# Mutating a minibinder against a UbiC transcription regulator-associated protein

The target is a UbiC transcription regulator-associated domain-containing protein from Actinomycetes.

Target sequence: MVFIERLRYLGDLPLSLDLTYLVPDIGTEVLGHALESEDVFPLIEQVSGQPLGSASLALEAIPADPHTAATLQLPDGAALLMLERLTSLDDGRPVDLEYIRMRGDRITMRGSLTRSST

Starting binder sequence: QKKLTVEVEYGDWTMRLEIDLDDFDRDMVLTLAEIAIAEGARALLEAFGIDEGEELEMTAKVSVDDEEPEEYDVTAYFEDGRIDMEITRRR

Here is the predicted structure of the unmutated complex.
């Protein structure tokens, strides 16, 4: 496994601490790129020569541990959204496992629920 | 100004969610879309009183601004405060 840790920002504010585990053949090639400025999914497609096909996801709210809280400039125990994502190539091969710990206090989703008539 | 739109369809219902992208990195768009799909799915499951552990099949459309939407087939279920999903690009 090739392991990558990235701190993601909203403007100048730390937003999420992302951990990425890549299968070795893909991960070795991906490490040759500027990961601060390049998106991981397009890189995986580029180096594998295949499109991504599907993902298995889990989302839950968790309290921040002290290390994550300090890194994200949050109080201990602050709410995080934790997204686990296992991404597979179009042929079904799992290649990328990610754990995304996102601060919960900076995302607002607004919306509506509508029913089709007739 | 950049805007992420997610529409989740279940039966004859559509949940439309919007997120402003002004200060977000471009590569966060997929993560935000996945979170919006998951929360939309959870809200639909709760609204229809569907039992824990039952799977729901839905579709989702994801777009940024005026770009063509990407369409997804979604299977979701809710258990113990956790939402598990399988997301596949349609076609």
């Amino acid at each position: 496994m090739v392991f990558i840790e990235r701190l993601r920002y909203l403007g100048d504010l730390p937003l999420s601490l992302d951990l990425t585990y890549l299968v070795p053949d893909i991960g070795t090639e991906v490490l040759g790129h500027a990961l601060e400025s390049e998106d991981v999914f397009p890189l995986i497609e580029q180096v594998s020569g295949q499109p991504l096909g599907s993902a298995s996801l889990a989302l839950e709210a968790i309290p921040a541990d002290p290390h994550t809280a300090a890194t994200l400039q949050l109080p201990d125990g602050a709410a995080l959204l934790m997204l686990e994502r296992l991404t597979s190539l179009d042929d079904g091969r799992p290649v990328d496992l990610e754990y995304i710990r996102m601060r919960g206090d900076r995302i607002t989703m607004r919306g509506s629920l509508t029913r089709s008539s007739t | 100004q950049k805007k992420l739109t997610v529409e989740v369809e279940y039966g004859d219902w559509t949940m439309r969610l919007e997120i402003d992208l002004d200060d977000f990195d471009r590569d966060m768009v997929l993560t935000l879309a996945e979170i919006a799909i998951a929360e939309g799915a959870r809200a639909l499951l709760e609204a229809f009183g569907i039992d824990e552990g039952e799977e729901l099949e839905m579709t989702a459309k994801v777009s940024v601004d005026d770009e063509e939407p990407e369409e997804y087939d979604v299977t979701a279920y809710f258990e113990d405060g956790r939402i598990d999903m399988e997301i596949t690009r349609r076609r």

All structures and outcomes here are computed predictions, untested by experiment.

## Design 1: D25S and E34Q

With D25S and E34Q, the modelled interface improves. In a binder loop, S25 replaces a salt bridge to the target's R8 with hydrogen bonds to R8 and D39. On the helix, Q34 likewise trades a salt bridge for a hydrogen bond to the target's R85. Removing negative charge near D39 may help, though neither mutation is tested alone. This becomes the parent sequence.

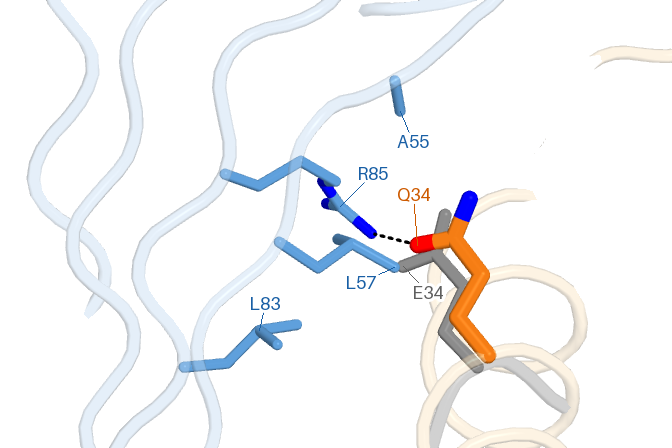
E34Q near the target's L57 and R85, with the old side chain gray, the new one orange and target residues blue. Dashes in these pictures mark polar contacts in a single prediction; a bond that most other predictions lack is treated as absent in the text.

## Design 2: M15Q and M28Q

The binder carrying M15Q and M28Q is predicted to bind more weakly. Strand residue 15 largely withdraws from the target's L113, while helix residue 28 leaves the target's L15 and hydrogen-bonds to the Y9 backbone. Polar amides probably suit these leucine surfaces less well than methionine. The parent sequence stays.

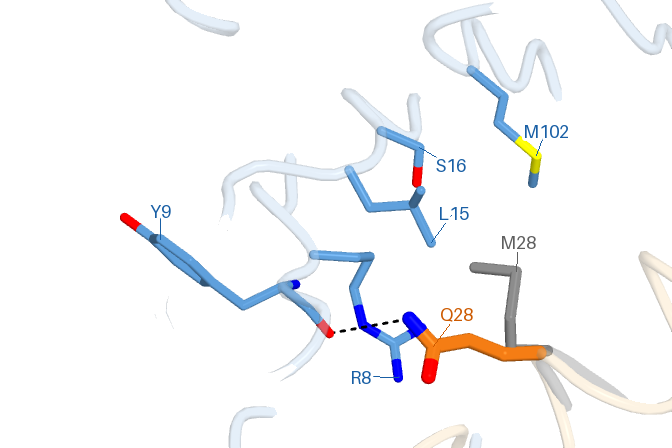
M28Q beside the target's R8, Y9 and L15.

## Design 3: W13E, Q34Y and R89Y

Combining W13E, Q34Y and R89Y lowers predicted affinity sharply, and no reliable binding arrangement emerges. In the parent sequence, W13 lies across the target's L113, T114 and R115, Q34 bonds to R85, and R89 pairs with the G53 backbone. Losing tryptophan's broad surface is one plausible cause among several. All three are discarded.

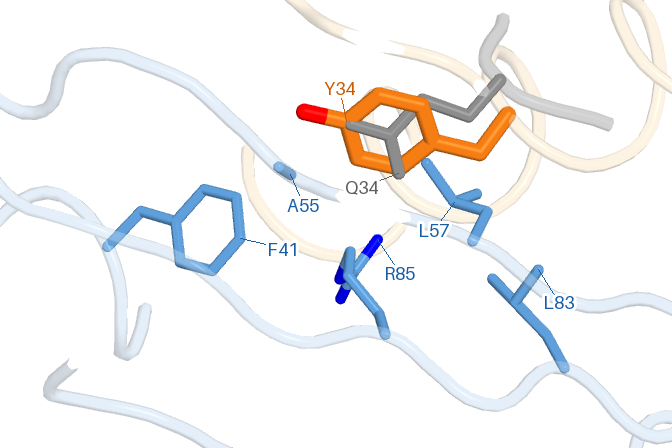
Q34Y with the target's F41, L57 and R85.

## Design 4: M15L and I83Q

M15L with I83Q comes out behind in the prediction. The binder's L15 still meets the target's L113, but Q83 loses both the backbone pairing and the nonpolar contact that isoleucine makes with the target's L59. That disturbed strand edge seems the likelier cause. Neither is kept.

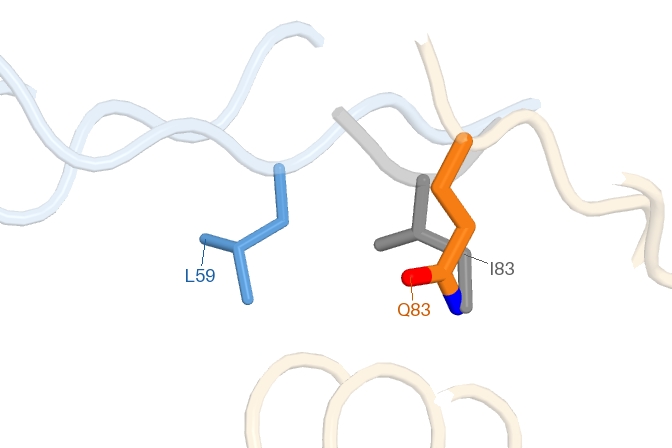
I83Q next to the target's L59.

## Design 5: L17N, R26Q and R42K

Predicted affinity decreases with L17N, R26Q and R42K. Residue 17 only grazes the target before and after, residue 26 keeps its backbone bond to the target's D39, and residue 42 has no lasting contact either way. These sites explain little, although elsewhere the binder's I35 and I83 lose hydrophobic contacts. The parent sequence is retained.

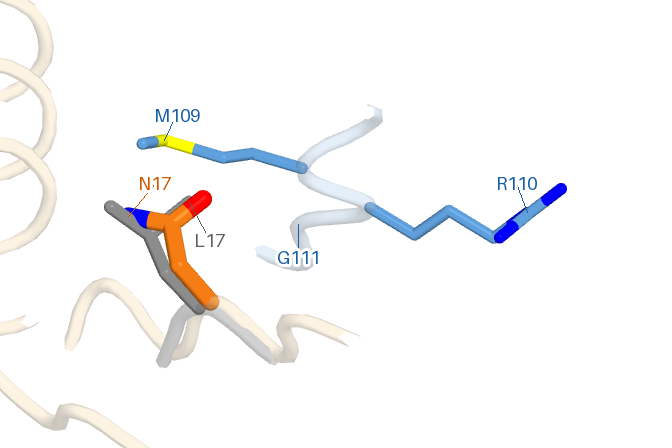
L17N opposite the target's M109, R110 and G111.

## Design 6: D12E and L17I

D12E and L17I leave predicted affinity about the same. The longer E12 preserves the loop's salt bridge to the target's R115 and its backbone pairing with S116. I17 now reaches the target's M109, with no evident net benefit. The pair is not adopted.

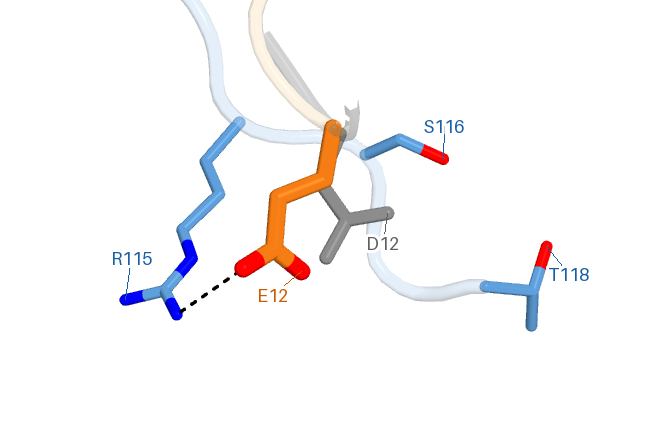
D12E near the target's R115 and S116.

## Design 7: F24L and L32V

With F24L and L32V, the modelled interface is essentially no better or worse. The smaller side chains keep the target's L10 and I107, respectively, but release its L15 and M102. New salt bridges from the binder's D27 to the target's R6 and R8 may compensate. The parent sequence stands.

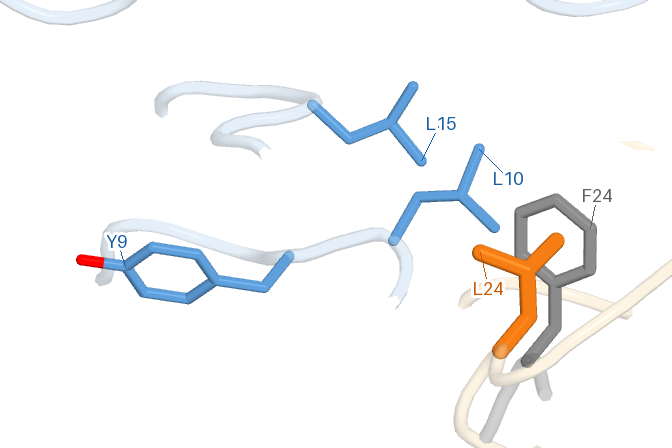
F24L beside the target's L10 and L15.

## Design 8: M15Q and I83L

Predicted affinity is lower with M15Q and I83L. This time Q15 stays against the target's L113 and bonds to the S112 backbone. L83 keeps its backbone pairing with the target's L59 but loses the side-chain contact, suggesting that shape matters here as well as hydrophobicity. Both are dropped.

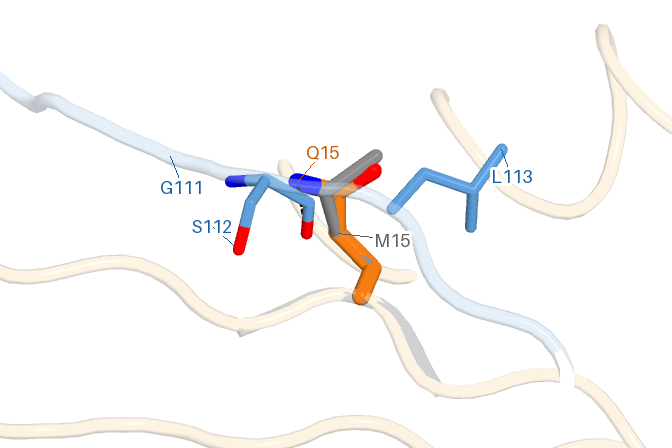
M15Q along the target's G111, S112 and L113.

## Design 9: D27P, E86D and T88L

The modelled interface deteriorates with D27P, E86D and T88L. Near the start of the binder's helix, D27 hydrogen-bonds to the target's D39 and the backbone of V40 and F41. Proline, lacking both a backbone NH and a carboxylate, loses these bonds. D86 still bonds to the target's S56, while L88 hardly reaches S54. None is carried forward.

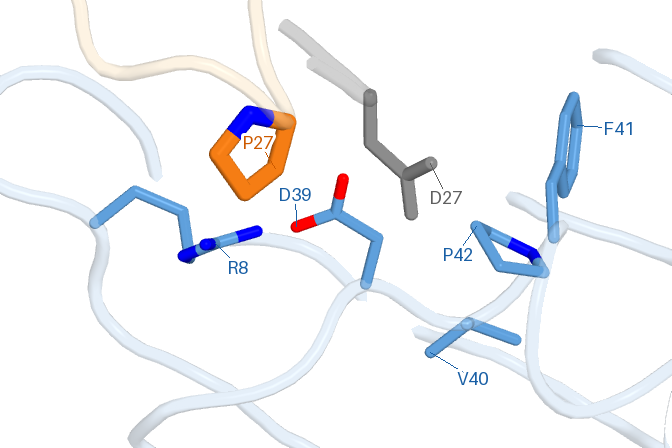
D27P at the target's D39, V40 and F41.

## Design 10: R26Q, Q34L and I35L

R26Q, Q34L and I35L together fall far behind in the prediction, leaving the binder without a trustworthy placement. The parent's I35 nestles among the target's L59, L81, M102 and M109, where leucine's different branching may fit poorly. Leucine at 34 also cannot hydrogen-bond to the target's R85. The effects cannot be separated, and the parent sequence remains.

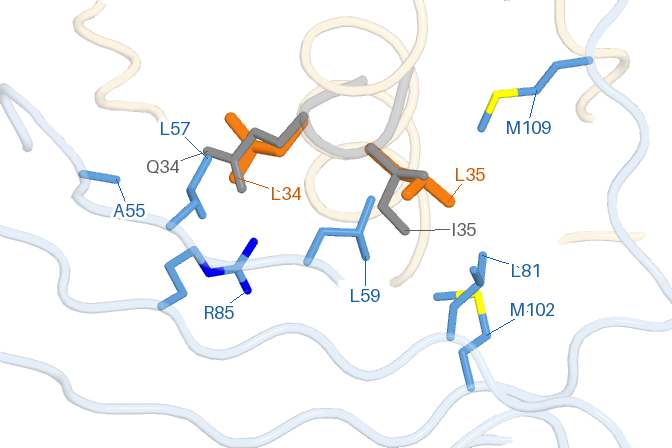
I35L and Q34L laid onto the parent's pose, near the target's L57, L59, L81, R85, M102 and M109.

## Design 11: I19V and M85E

With I19V and M85E, the binder is predicted to bind more weakly. V19 still touches the target's M109. E85 keeps the backbone pairing with the target's L57 but loses methionine's side-chain contact, probably because a carboxylate is a poor partner for leucine. This pair is set aside.

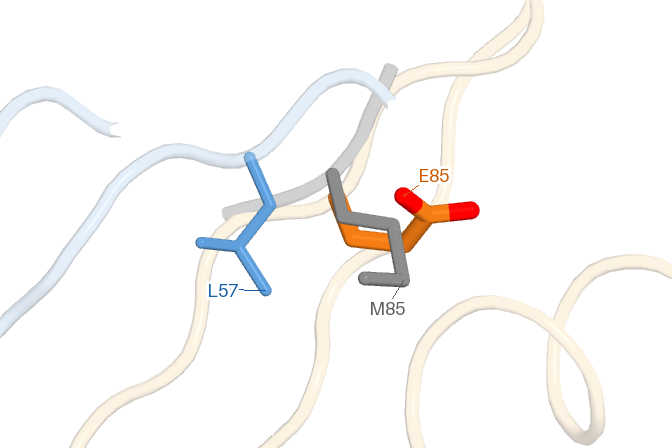
M85E beside the target's L57.

## Design 12: D27A and R82Q

D27A with R82Q decreases predicted affinity. Like proline, alanine at 27 touches the target's D39 but loses the surrounding hydrogen bonds, and the binder's S25 again loses its own. Aspartate may therefore organize this region despite the like charge nearby. Q82 also gives up arginine's contact with the target's A58 and salt bridge to E84. The parent sequence is unchanged.

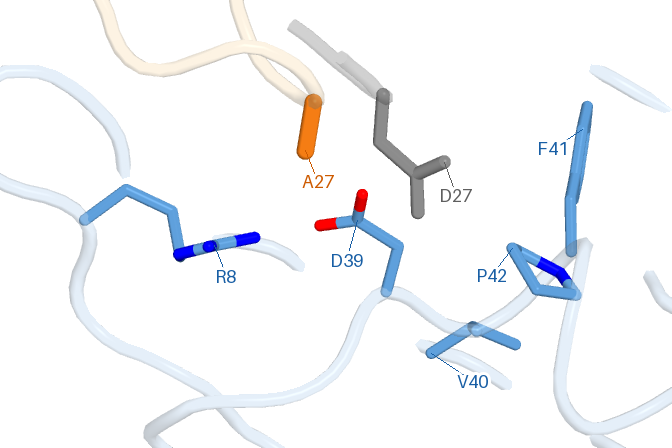
D27A at the target's D39, V40 and F41.

## Design 13: L17N, I19V and D84L

Predicted affinity increases with L17N, I19V and D84L. N17 remains marginal and V19 keeps the target's M109, while L84 settles against the target's A58, which aspartate only brushed. The binder's D20 also gains a salt bridge to the target's R110. L17N and I19V each appear in an earlier unfavorable design, so D84L is a tempting explanation, but it is not isolated. All three enter the parent sequence.

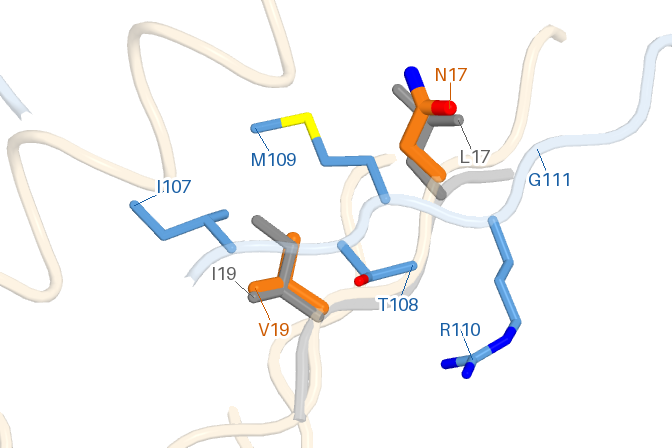
I19V and L17N along the target's M109, R110 and G111.

## Design 14: D22T and M28Q

The modelled interface deteriorates greatly with D22T and M28Q. Loop residue 22 nearly loses the target's L10. Q28 again bonds to the target's Y9 backbone, this time keeping L15 but leaving R8. The binder's S25 and R26 also lose their bonds to the target's D39, so the disturbance appears to spread. Neither mutation is kept.

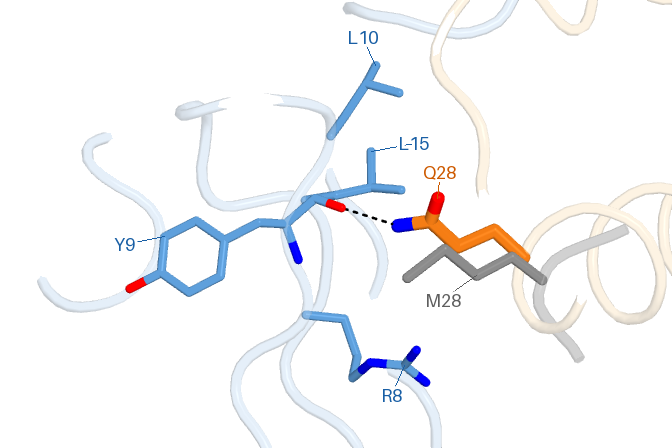
M28Q among the target's R8, Y9, L10 and L15.

## Design 15: M28V and R89L

Predicted affinity is much lower with M28V and R89L. Yet V28 still touches the target's R8 and L15, and L89 still pairs with the G53 backbone. The binder's D27 loses the target's F41 and T88 loses S54, but other contacts form, leaving the size of the drop poorly explained. The parent sequence holds.

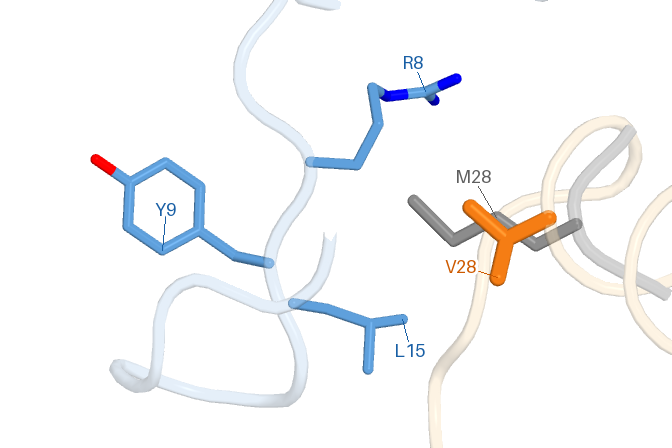
M28V near the target's R8, Y9 and L15.

## Design 16: L30I and E86N

L30I with E86N is predicted to bind more tightly. On the helix, I30 keeps contact with the target's F41, and on the strand, neutral N86 keeps the hydrogen bond to S56. The gain may arise elsewhere: the binder's R26 and R82 form salt bridges with the target's E45 and E84, and its E39 meets M109. Both mutations are carried forward.

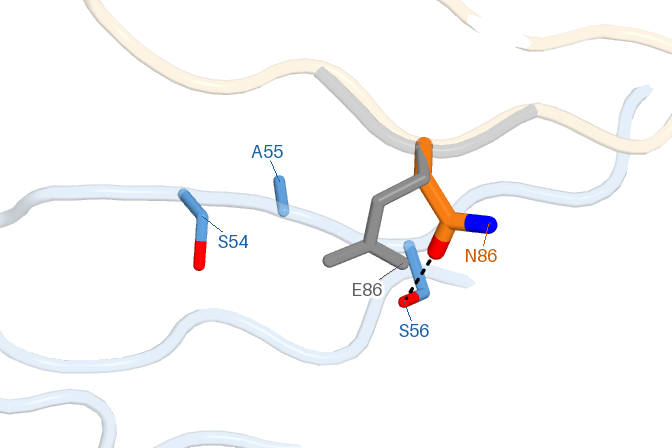
E86N beside the target's S54, A55 and S56.

## The resulting binder

Design 16 is the best overall and comes out far ahead of the starting binder in the prediction, with a confidently modelled interface. It carries L17N, I19V, D25S, L30I, E34Q, D84L and E86N.

Final binder sequence: QKKLTVEVEYGDWTMRNEVDLDDFSRDMVITLAQIAIAEGARALLEAFGIDEGEELEMTAKVSVDDEEPEEYDVTAYFEDGRILMNITRRR

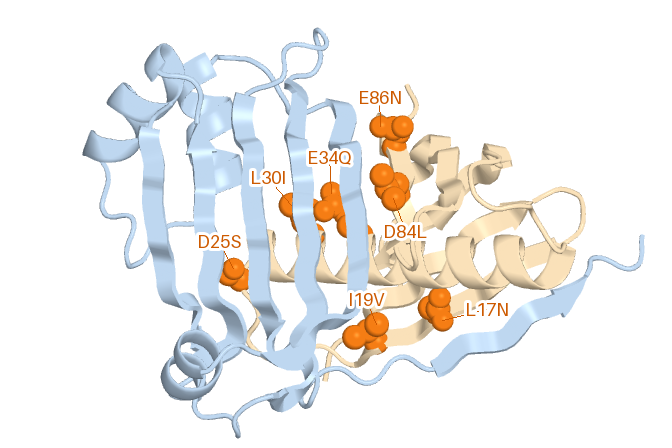
The final complex, with the target pale blue, the binder pale orange and side chains that differ from the start as orange spheres.

## What this target wants from a binder

The predictions favor backbone pairing along two target edges: binder residues 12–18 against R110–S116, and 83–89 against G53–L59. They favor hydrophobic side chains along these strands, with W13 and M15 on the target's L113, and I83, L84 and M85 on its L59, A58 and L57.

On the helix, the favored designs place M28 against the target's R8 and L15, I30 against F41, and I35 against L59 and L81. Polar residues complete the fit: S25, R26 and D27 around the target's D39, Q34 at R85, and N86 at S56.

Because mutations always come in groups, the warnings are inferences. The predictions argue against polar replacements at binder positions 13, 15, 28, 83 and 85, and against losing D27's hydrogen bonds. Even nonpolar swaps at 28, 35 and 83 appear only in designs predicted to bind more weakly, whereas 17 and 19 seem more accommodating.